# Fitting a nanobody to a DsbD-type domain

A surface of strands and loops poses a mixed chemical problem: a binder must cover greasy side chains while finding partners for the polar groups it shields from water. The target here is a thiol:disulfide interchange protein DsbD N-terminal domain-containing protein from a Gammaproteobacteria bacterium, and the binder is a 122-residue nanobody. All structures and changes in binding are computed predictions, not measurements.

Target sequence: MFSNNVLASNQIVLGNEILDPKDAFKMTVTKIEDSLFLNWKIEKTYYLYQNSIKVINKDQSIAFDLIGDPIVHKDEFLGETVIFRNNLALKVSDQTEQNLKNYEVIFQGCAEKRFCYTPIKVKLSAL

Starting nanobody: EVQLQASGGGLVQAGGSLRLSCAASGSLFEFDVLAWYRQSPGKERELVAKSMGRATYYADSVKGRFTISNDAAKNTVDLQMNSLKPEDTAVYYCNAVEYYIVDGLFETEDVWGQGTQVTVSS

A model of the two together, with the target as the first chain:
């Protein structure tokens, strides 16, 4: 049962060493022609799960390509999985909408050997 | 938009305990960062406790006395406050962080609700 594991996994990490996801996974968005590019600069000792990444528009899954160096990694949270360190790019092709306000990007990452964030949802337009 | 509401405040004598609860109109567990802040009159709002996934932080002034916890079944984030001191008197607010891209840059916006008053008498 996942709730029982929450009590066992609830740990105190020292002071201000825990980065806000915004600082651990610095993301930028650019549009070049009809392609949307998302870029992550991933802080040292952090990583992103490949299979956690989703792009959604109006509640519909949107296809994308990942551009980066996948690494097979084993951690205590998901076991053997594929991750990215340092940097990762994401490309959405054939994006013809001028307005990105209904786009959301979801990703999940971890601090190496310390903890994993819950999935992070980022809205691509200001509200 | 998710709306937050803190509750559980009240008047308590020094050394006593209170448990605050933060409820939301939507799922709190879509947020990675949940926190409790407090504000005394004439002072800036200050962080008390923060939950980031399975990691927690506490302000030095409350370490060992306060515990933040998440309750998925109740859709709440709670703050258990023990060994209360008059200096803990404040309005307590819960907070969640929303993430956006604005002009190509990764930005945050805090979600706040109404607070709950905690008064600790000597």
């Amino acid at each position: 049962m996942f709730s029982n594991n929450v009590l066992a996994s609830n740990q105190i990490v020292l002071g201000n060493e825990i980065l806000d996801p915004k600082d651990a996974f610095k993301m930028t968005v650019t549009k070049i022609e009809d392609s949307l590019f998302l870029n992550w600069k991933i802080e040292k000792t952090y990583y992103l799960y490949q299979n956690s990444i989703k792009v959604i528009n109006k509640d519909q899954s949107i296809a994308f390509d990942l551009i980066g160096d996948p690494i097979v990694h084993k951690d205590e949270f998901l076991g053997e999985t594929v991750i990215f360190r340092n940097n990762l790019a994401l490309k959405v092709s054939d994006q013809t909408e001028q307005n990105l306000k209904n786009y959301e990007v979801i990703f999940q990452g971890c601090a190496e050997k310390r903890f994993c964030y819950t999935p992070i949802k980022v809205k691509l337009s200001a509200l | 938009e998710v709306q937050l509401q803190a509750s559980g405040g009240g008047l308590v004598q020094a050394g006593g305990s209170l448990r605050l609860s933060c409820a939301a109109s939507g799922s709190l567990f879509e947020f990675d960062v949940l926190a409790w802040y407090r504000q005394s009159p004439g002072k800036e709002r200050e962080l008390v406790a923060k939950s980031m996934g399975r990691a927690t932080y506490y302000a030095d002034s409350v370490k060992g006395r306060f515990t933040i916890s998440n309750d998925a079944a109740k859709n709440t984030v709670d703050l258990q406050m023990n060994s209360l001191k008059p200096e803990d008197t404040a309005v307590y607010y819960c907070n969640a962080v929303e993430y956006y891209i604005v002009d190509g840059l990764f930005e945050t916006e805090d979600v706040w609700g109404q607070g709950t008053q905690v008064t600790v008498s000597s």

Numbering runs sequentially along each chain, without an antibody scheme. Each round makes one mutation in the parent sequence, the best nanobody so far, and is judged against it.

## The CDR3 loop

Q: What does G104L do in CDR3?

A: Predicted affinity decreases. Leucine adds bulk at a flexible glycine, but neither design docks reliably, so contacts cannot explain the result.

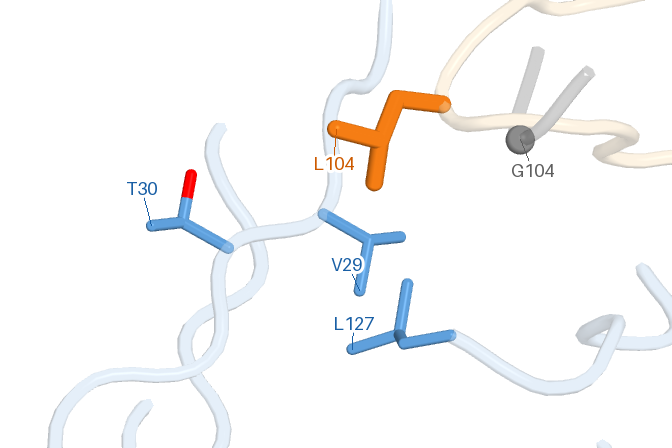
G104L near target V29, T30 and L127, with the old binder overlaid on the new pose (old side chain gray, new orange, target blue). Dashes in these pictures mark polar contacts in a single prediction; the text counts only contacts that most of the models share.

Q: How does G104P fare at the same position?

A: It also lowers predicted affinity, and the pose stays uncertain. Both replacements restrict the backbone, so glycine's freedom may matter here.

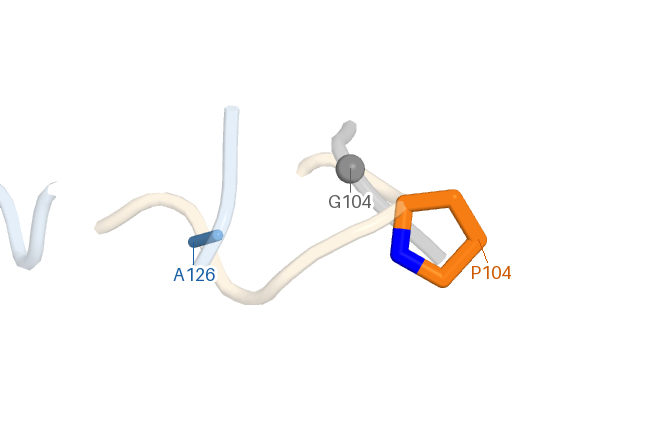
G104P near target A126, with the old binder overlaid on the new pose.

Q: What follows when Y100D trades a ring for an acid?

A: Predicted affinity falls. With no dependable pose before or after, the cause is unclear.

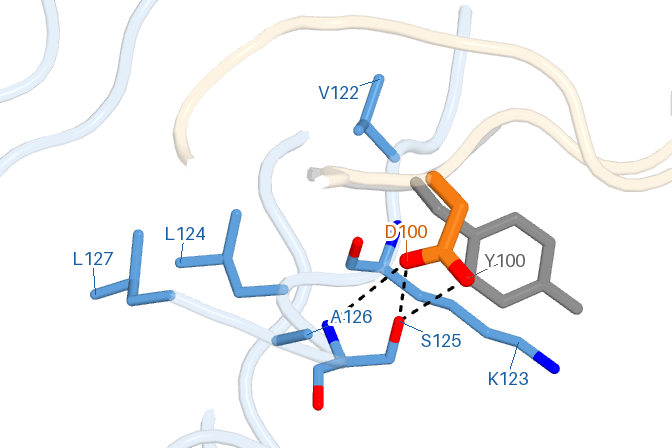
Y100D beside target residues V122 through L127.

Q: What about a larger ring, F106W?

A: The result is a decrease in predicted affinity. The nanobody still lacks a settled placement from which to read contacts.

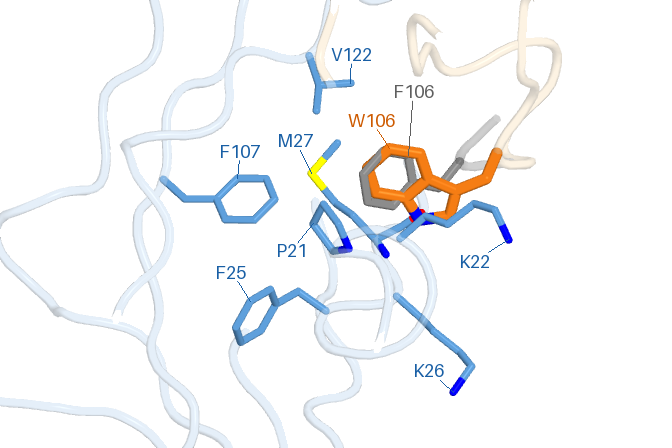
F106W among target P21, K22, M27, F107 and V122.

## CDR2 and the target loop around I18

Q: What happens with Y57K in CDR2?

A: Predicted affinity increases, and K57 enters the parent sequence. A defined pose emerges, in which the lysine rests against target L14, hydrogen-bonds to the backbone of target I18 and forms a salt bridge with target D20. Its hydrocarbon stem and charged tip plausibly suit this partly greasy, partly acidic loop.

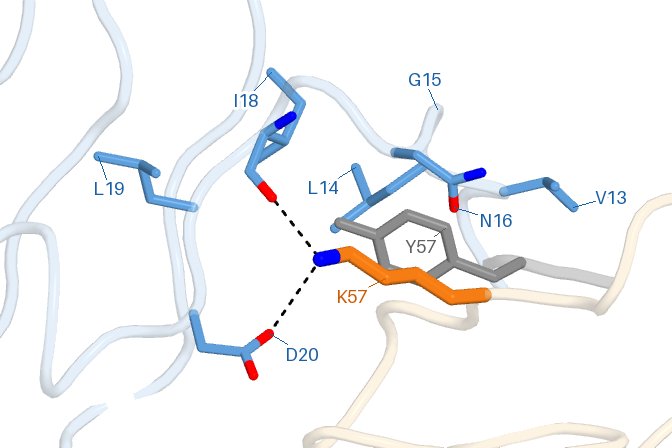
Y57K beside target L14, I18 and D20.

## CDR3 against the target's strands and helix

Q: How does adding a hydroxyl through F106Y affect binding?

A: Predicted affinity decreases. Both rings contact target K22, M27 and V122, but tyrosine loses the backbone hydrogen bond with target M27, while binder Y99 gains contact with target K22. The hydroxyl may shift the residue enough to upset the backbone pairing.

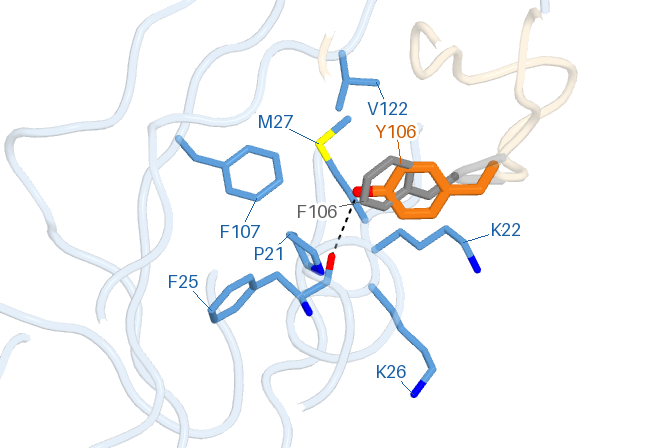
F106Y among target K22, M27 and V122.

Q: What comes of Y100L?

A: This round raises predicted affinity, and L100 is carried forward. Leucine lies against target K123 as tyrosine does, and binder E98 now also meets that lysine. A smaller nonpolar side chain may leave room for this neighbour.

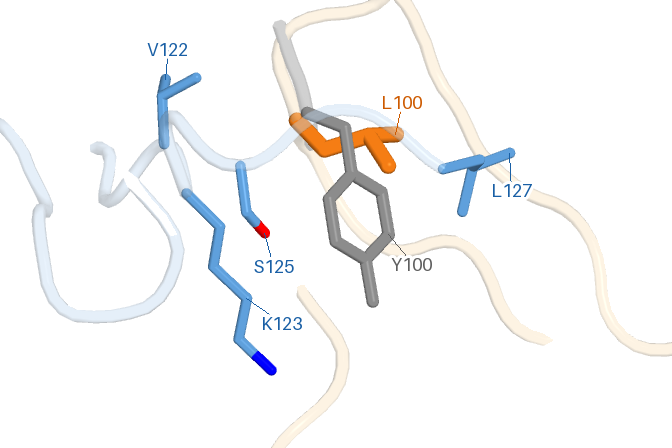
Y100L near target V122, K123 and S125.

Q: Next door, what does Y99W do?

A: Predicted affinity increases, so W99 joins the parent sequence. Tryptophan keeps tyrosine's contacts with target P21 and I120 but gives up target V122 and a backbone hydrogen bond with target K123. Meanwhile, binder M52 reaches target P21 and Y117, and binder T56 gains a hydrogen bond to the backbone of target I12. The benefit may therefore come from reseating CDR2.

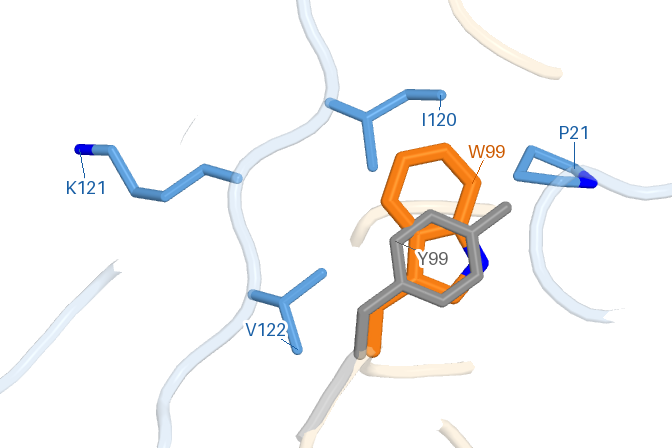
Y99W beside target P21, I120 and V122.

Q: How does a polar amide fare in L100N?

A: It decreases predicted affinity. In this parent sequence leucine sits against target K123 and A126, whereas asparagine only grazes target V122, K123 and S125. Binder E98 also loses its packing with target K123. An amide is probably a poorer match for that lysine's hydrocarbon stem.

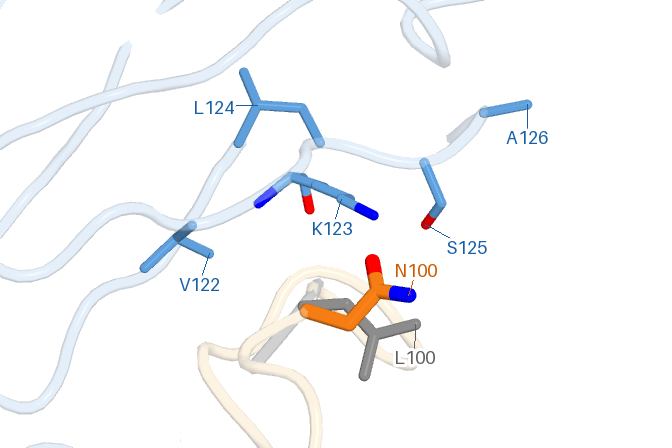
L100N near target V122, K123, S125 and A126.

Q: What is the effect of E107P?

A: Predicted affinity drops sharply. Glutamate only brushes target K22, yet with proline no reliable pose remains. Proline constrains the backbone and may disturb the adjacent binder F106.

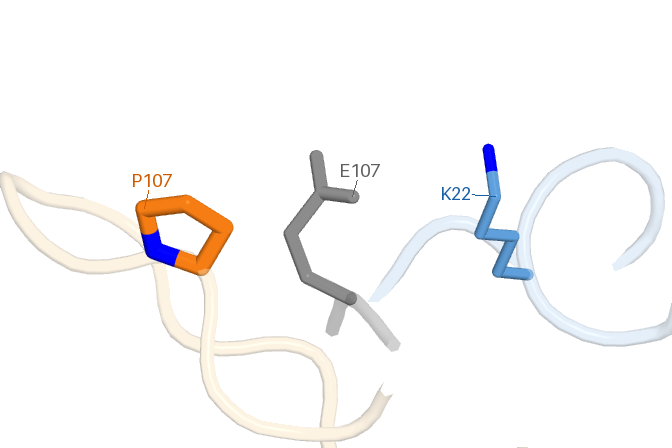
E107P near target K22, with the variant overlaid on the earlier pose.

Q: And what is the effect of E107D?

A: Predicted affinity increases, and D107 is kept. Aspartate retains the negative charge on a shorter side chain. Both acids make only glancing contact with target K22, so the contacts do not explain the gain.

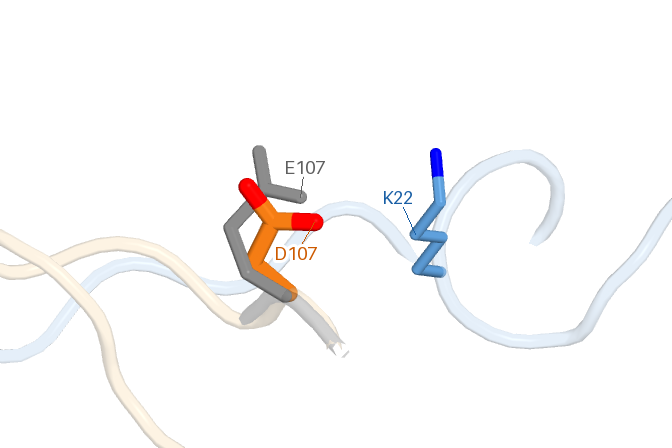
E107D beside target K22.

Q: What does I101S change?

A: It brings a large decrease in predicted affinity. Isoleucine nestles among target V29, V122 and L124 while its backbone hydrogen-bonds with that of target K123. With serine the pose becomes uncertain, probably because a small polar group cannot fill this hydrophobic patch.

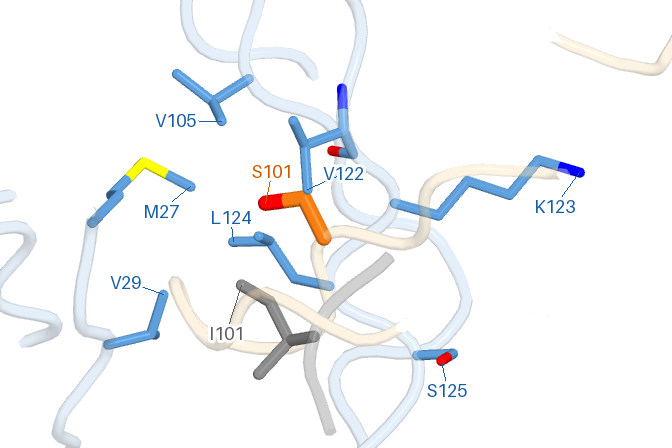
I101S among target V29, V122, K123 and L124, with the variant overlaid on the earlier pose.

## Across the CDR2 and CDR3 contacts

Q: Back in CDR2, how does K57N fare?

A: Predicted affinity decreases. Lysine lies along target L14 and I18 and hydrogen-bonds to the latter's backbone; asparagine instead bonds to target N16 and the backbone of target L14. Binder R54 gains contact with target N10, but target K123 loses its salt bridge to binder E98 and its backbone bond to binder I101. The shorter side chain may shift the nanobody at CDR3's expense.

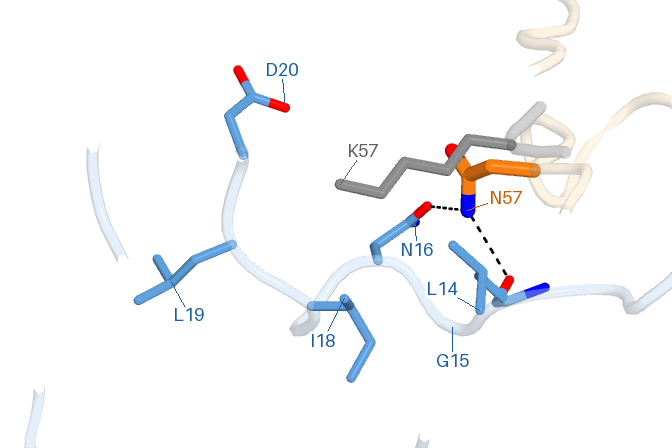
K57N beside target L14, N16 and I18.

Q: What happens when L100W introduces a large ring?

A: Predicted affinity goes down. Leucine now only skims target V122, K123 and S125, whereas tryptophan presses on target K123, S125 and A126. Binder W99 also gains target K121 and V122. These added contacts leave the loss unexplained, and show that more contact need not mean a better design.

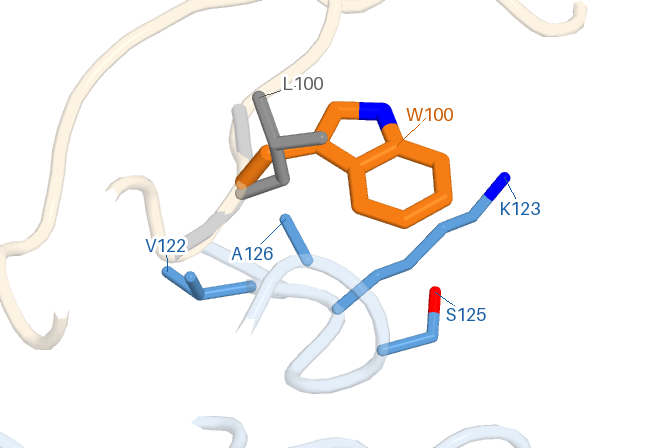
L100W near target K123, S125 and A126.

Q: What does G53K do in CDR2?

A: Predicted affinity is about unchanged, and the parent sequence keeps glycine. A faint contact with target T118 gives way to a backbone hydrogen bond to target Q11, while binder T56 loses a bond to the backbone of target I12. These effects may cancel.

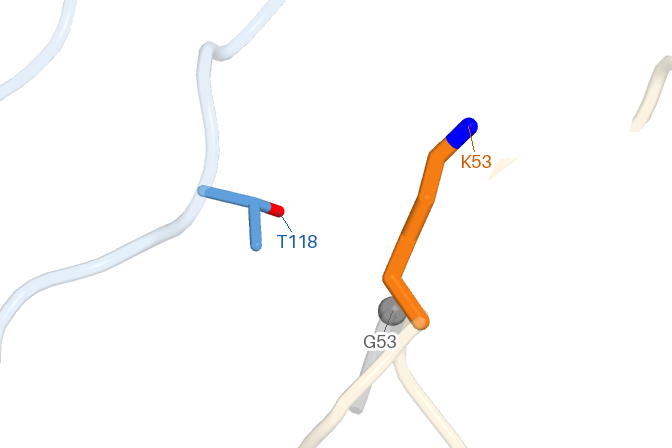
G53K beside target T118.

Q: How does F106L affect the design?

A: Predicted affinity decreases steeply. The phenylalanine ring fits among target P21, K22, M27, F107, I120 and V122, with its backbone bonded to that of target M27. The leucine variant has no trustworthy pose, suggesting that this pocket needs the ring's size and shape as well as its greasiness.

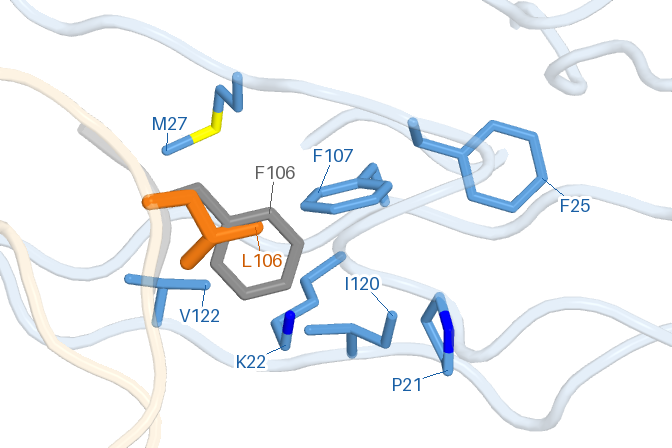
F106L among target P21, M27, F107 and V122, with the variant overlaid on the earlier pose.

Q: What follows from D107L?

A: A large fall in predicted affinity follows. Aspartate lightly touches target K22, while leucine finds no consistent partner. Binder M52 swaps target Y117 for D20, and binder I101 gains target M27 and a backbone bond with target S125. However, binder L105 loses target T28, and binder F106 loses target P21. An acid near the target's lysine may help orient the loop.

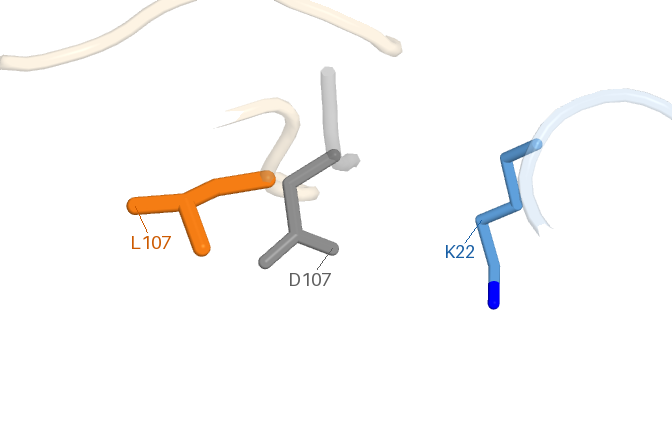
D107L beside target K22.

Q: What does the added methyl group of G53A do?

A: Predicted affinity holds about level, so glycine stays. Alanine firms up the faint contact with target T118, which binder R54 now also meets. Possibly offsetting this, binder T56 loses a hydrogen bond to target I12, and binder F106 loses target I120.

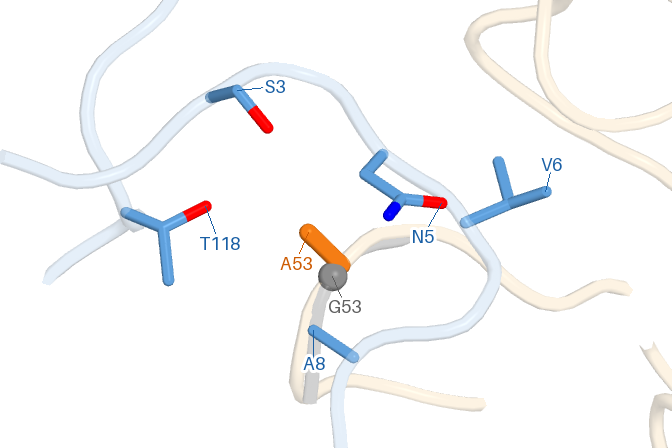
G53A near target N5, V6, A8 and T118.

## The whole interface

The best design carries Y57K, Y99W, Y100L and E107D. Its predicted affinity is far above that of the start, and its modelled interface is moderately confident.

Final nanobody: EVQLQASGGGLVQAGGSLRLSCAASGSLFEFDVLAWYRQSPGKERELVAKSMGRATKYADSVKGRFTISNDAAKNTVDLQMNSLKPEDTAVYYCNAVEWLIVDGLFDTEDVWGQGTQVTVSS

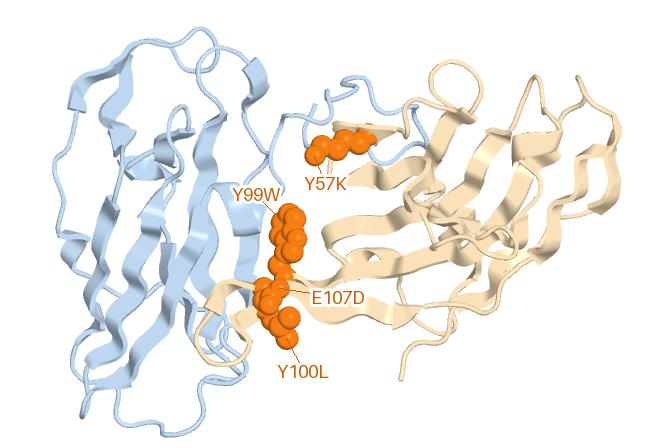
The final complex, with the target pale blue, the binder pale orange and side chains that differ from the start as orange spheres.

The predictions favor a CDR3 that combines hydrophobic anchors with backbone pairing. Binder F106 fills the pocket beside target M27, and binder I101 covers target V29, V122 and L124. Backbone hydrogen bonds join binder W99 and I101 to target K123, binder G104 to target V29, and binder F106 to target M27. Around these anchors, the preferred binder residues are tryptophan at 99, a medium-sized nonpolar leucine at 100 and a short acid at 107.

In CDR2, the predictions favor a long lysine at 57 against target L14 and I18, with binder R54 and T56 pairing along the target loop's backbone. The final salt bridges run from binder K50 to target D20 and from binder E98 to target K123. Binder position 53 accepts alanine or lysine without clear benefit.

The mutations most worth avoiding are serine at binder position 101, leucine at 106, and proline or leucine at 107. The predictions also disfavor tyrosine at 106, asparagine at 57, and polar or bulky aromatic residues at 100. Tryptophan at 106 and replacements for G104 fare worse too, though they are tested only on a design without a settled pose.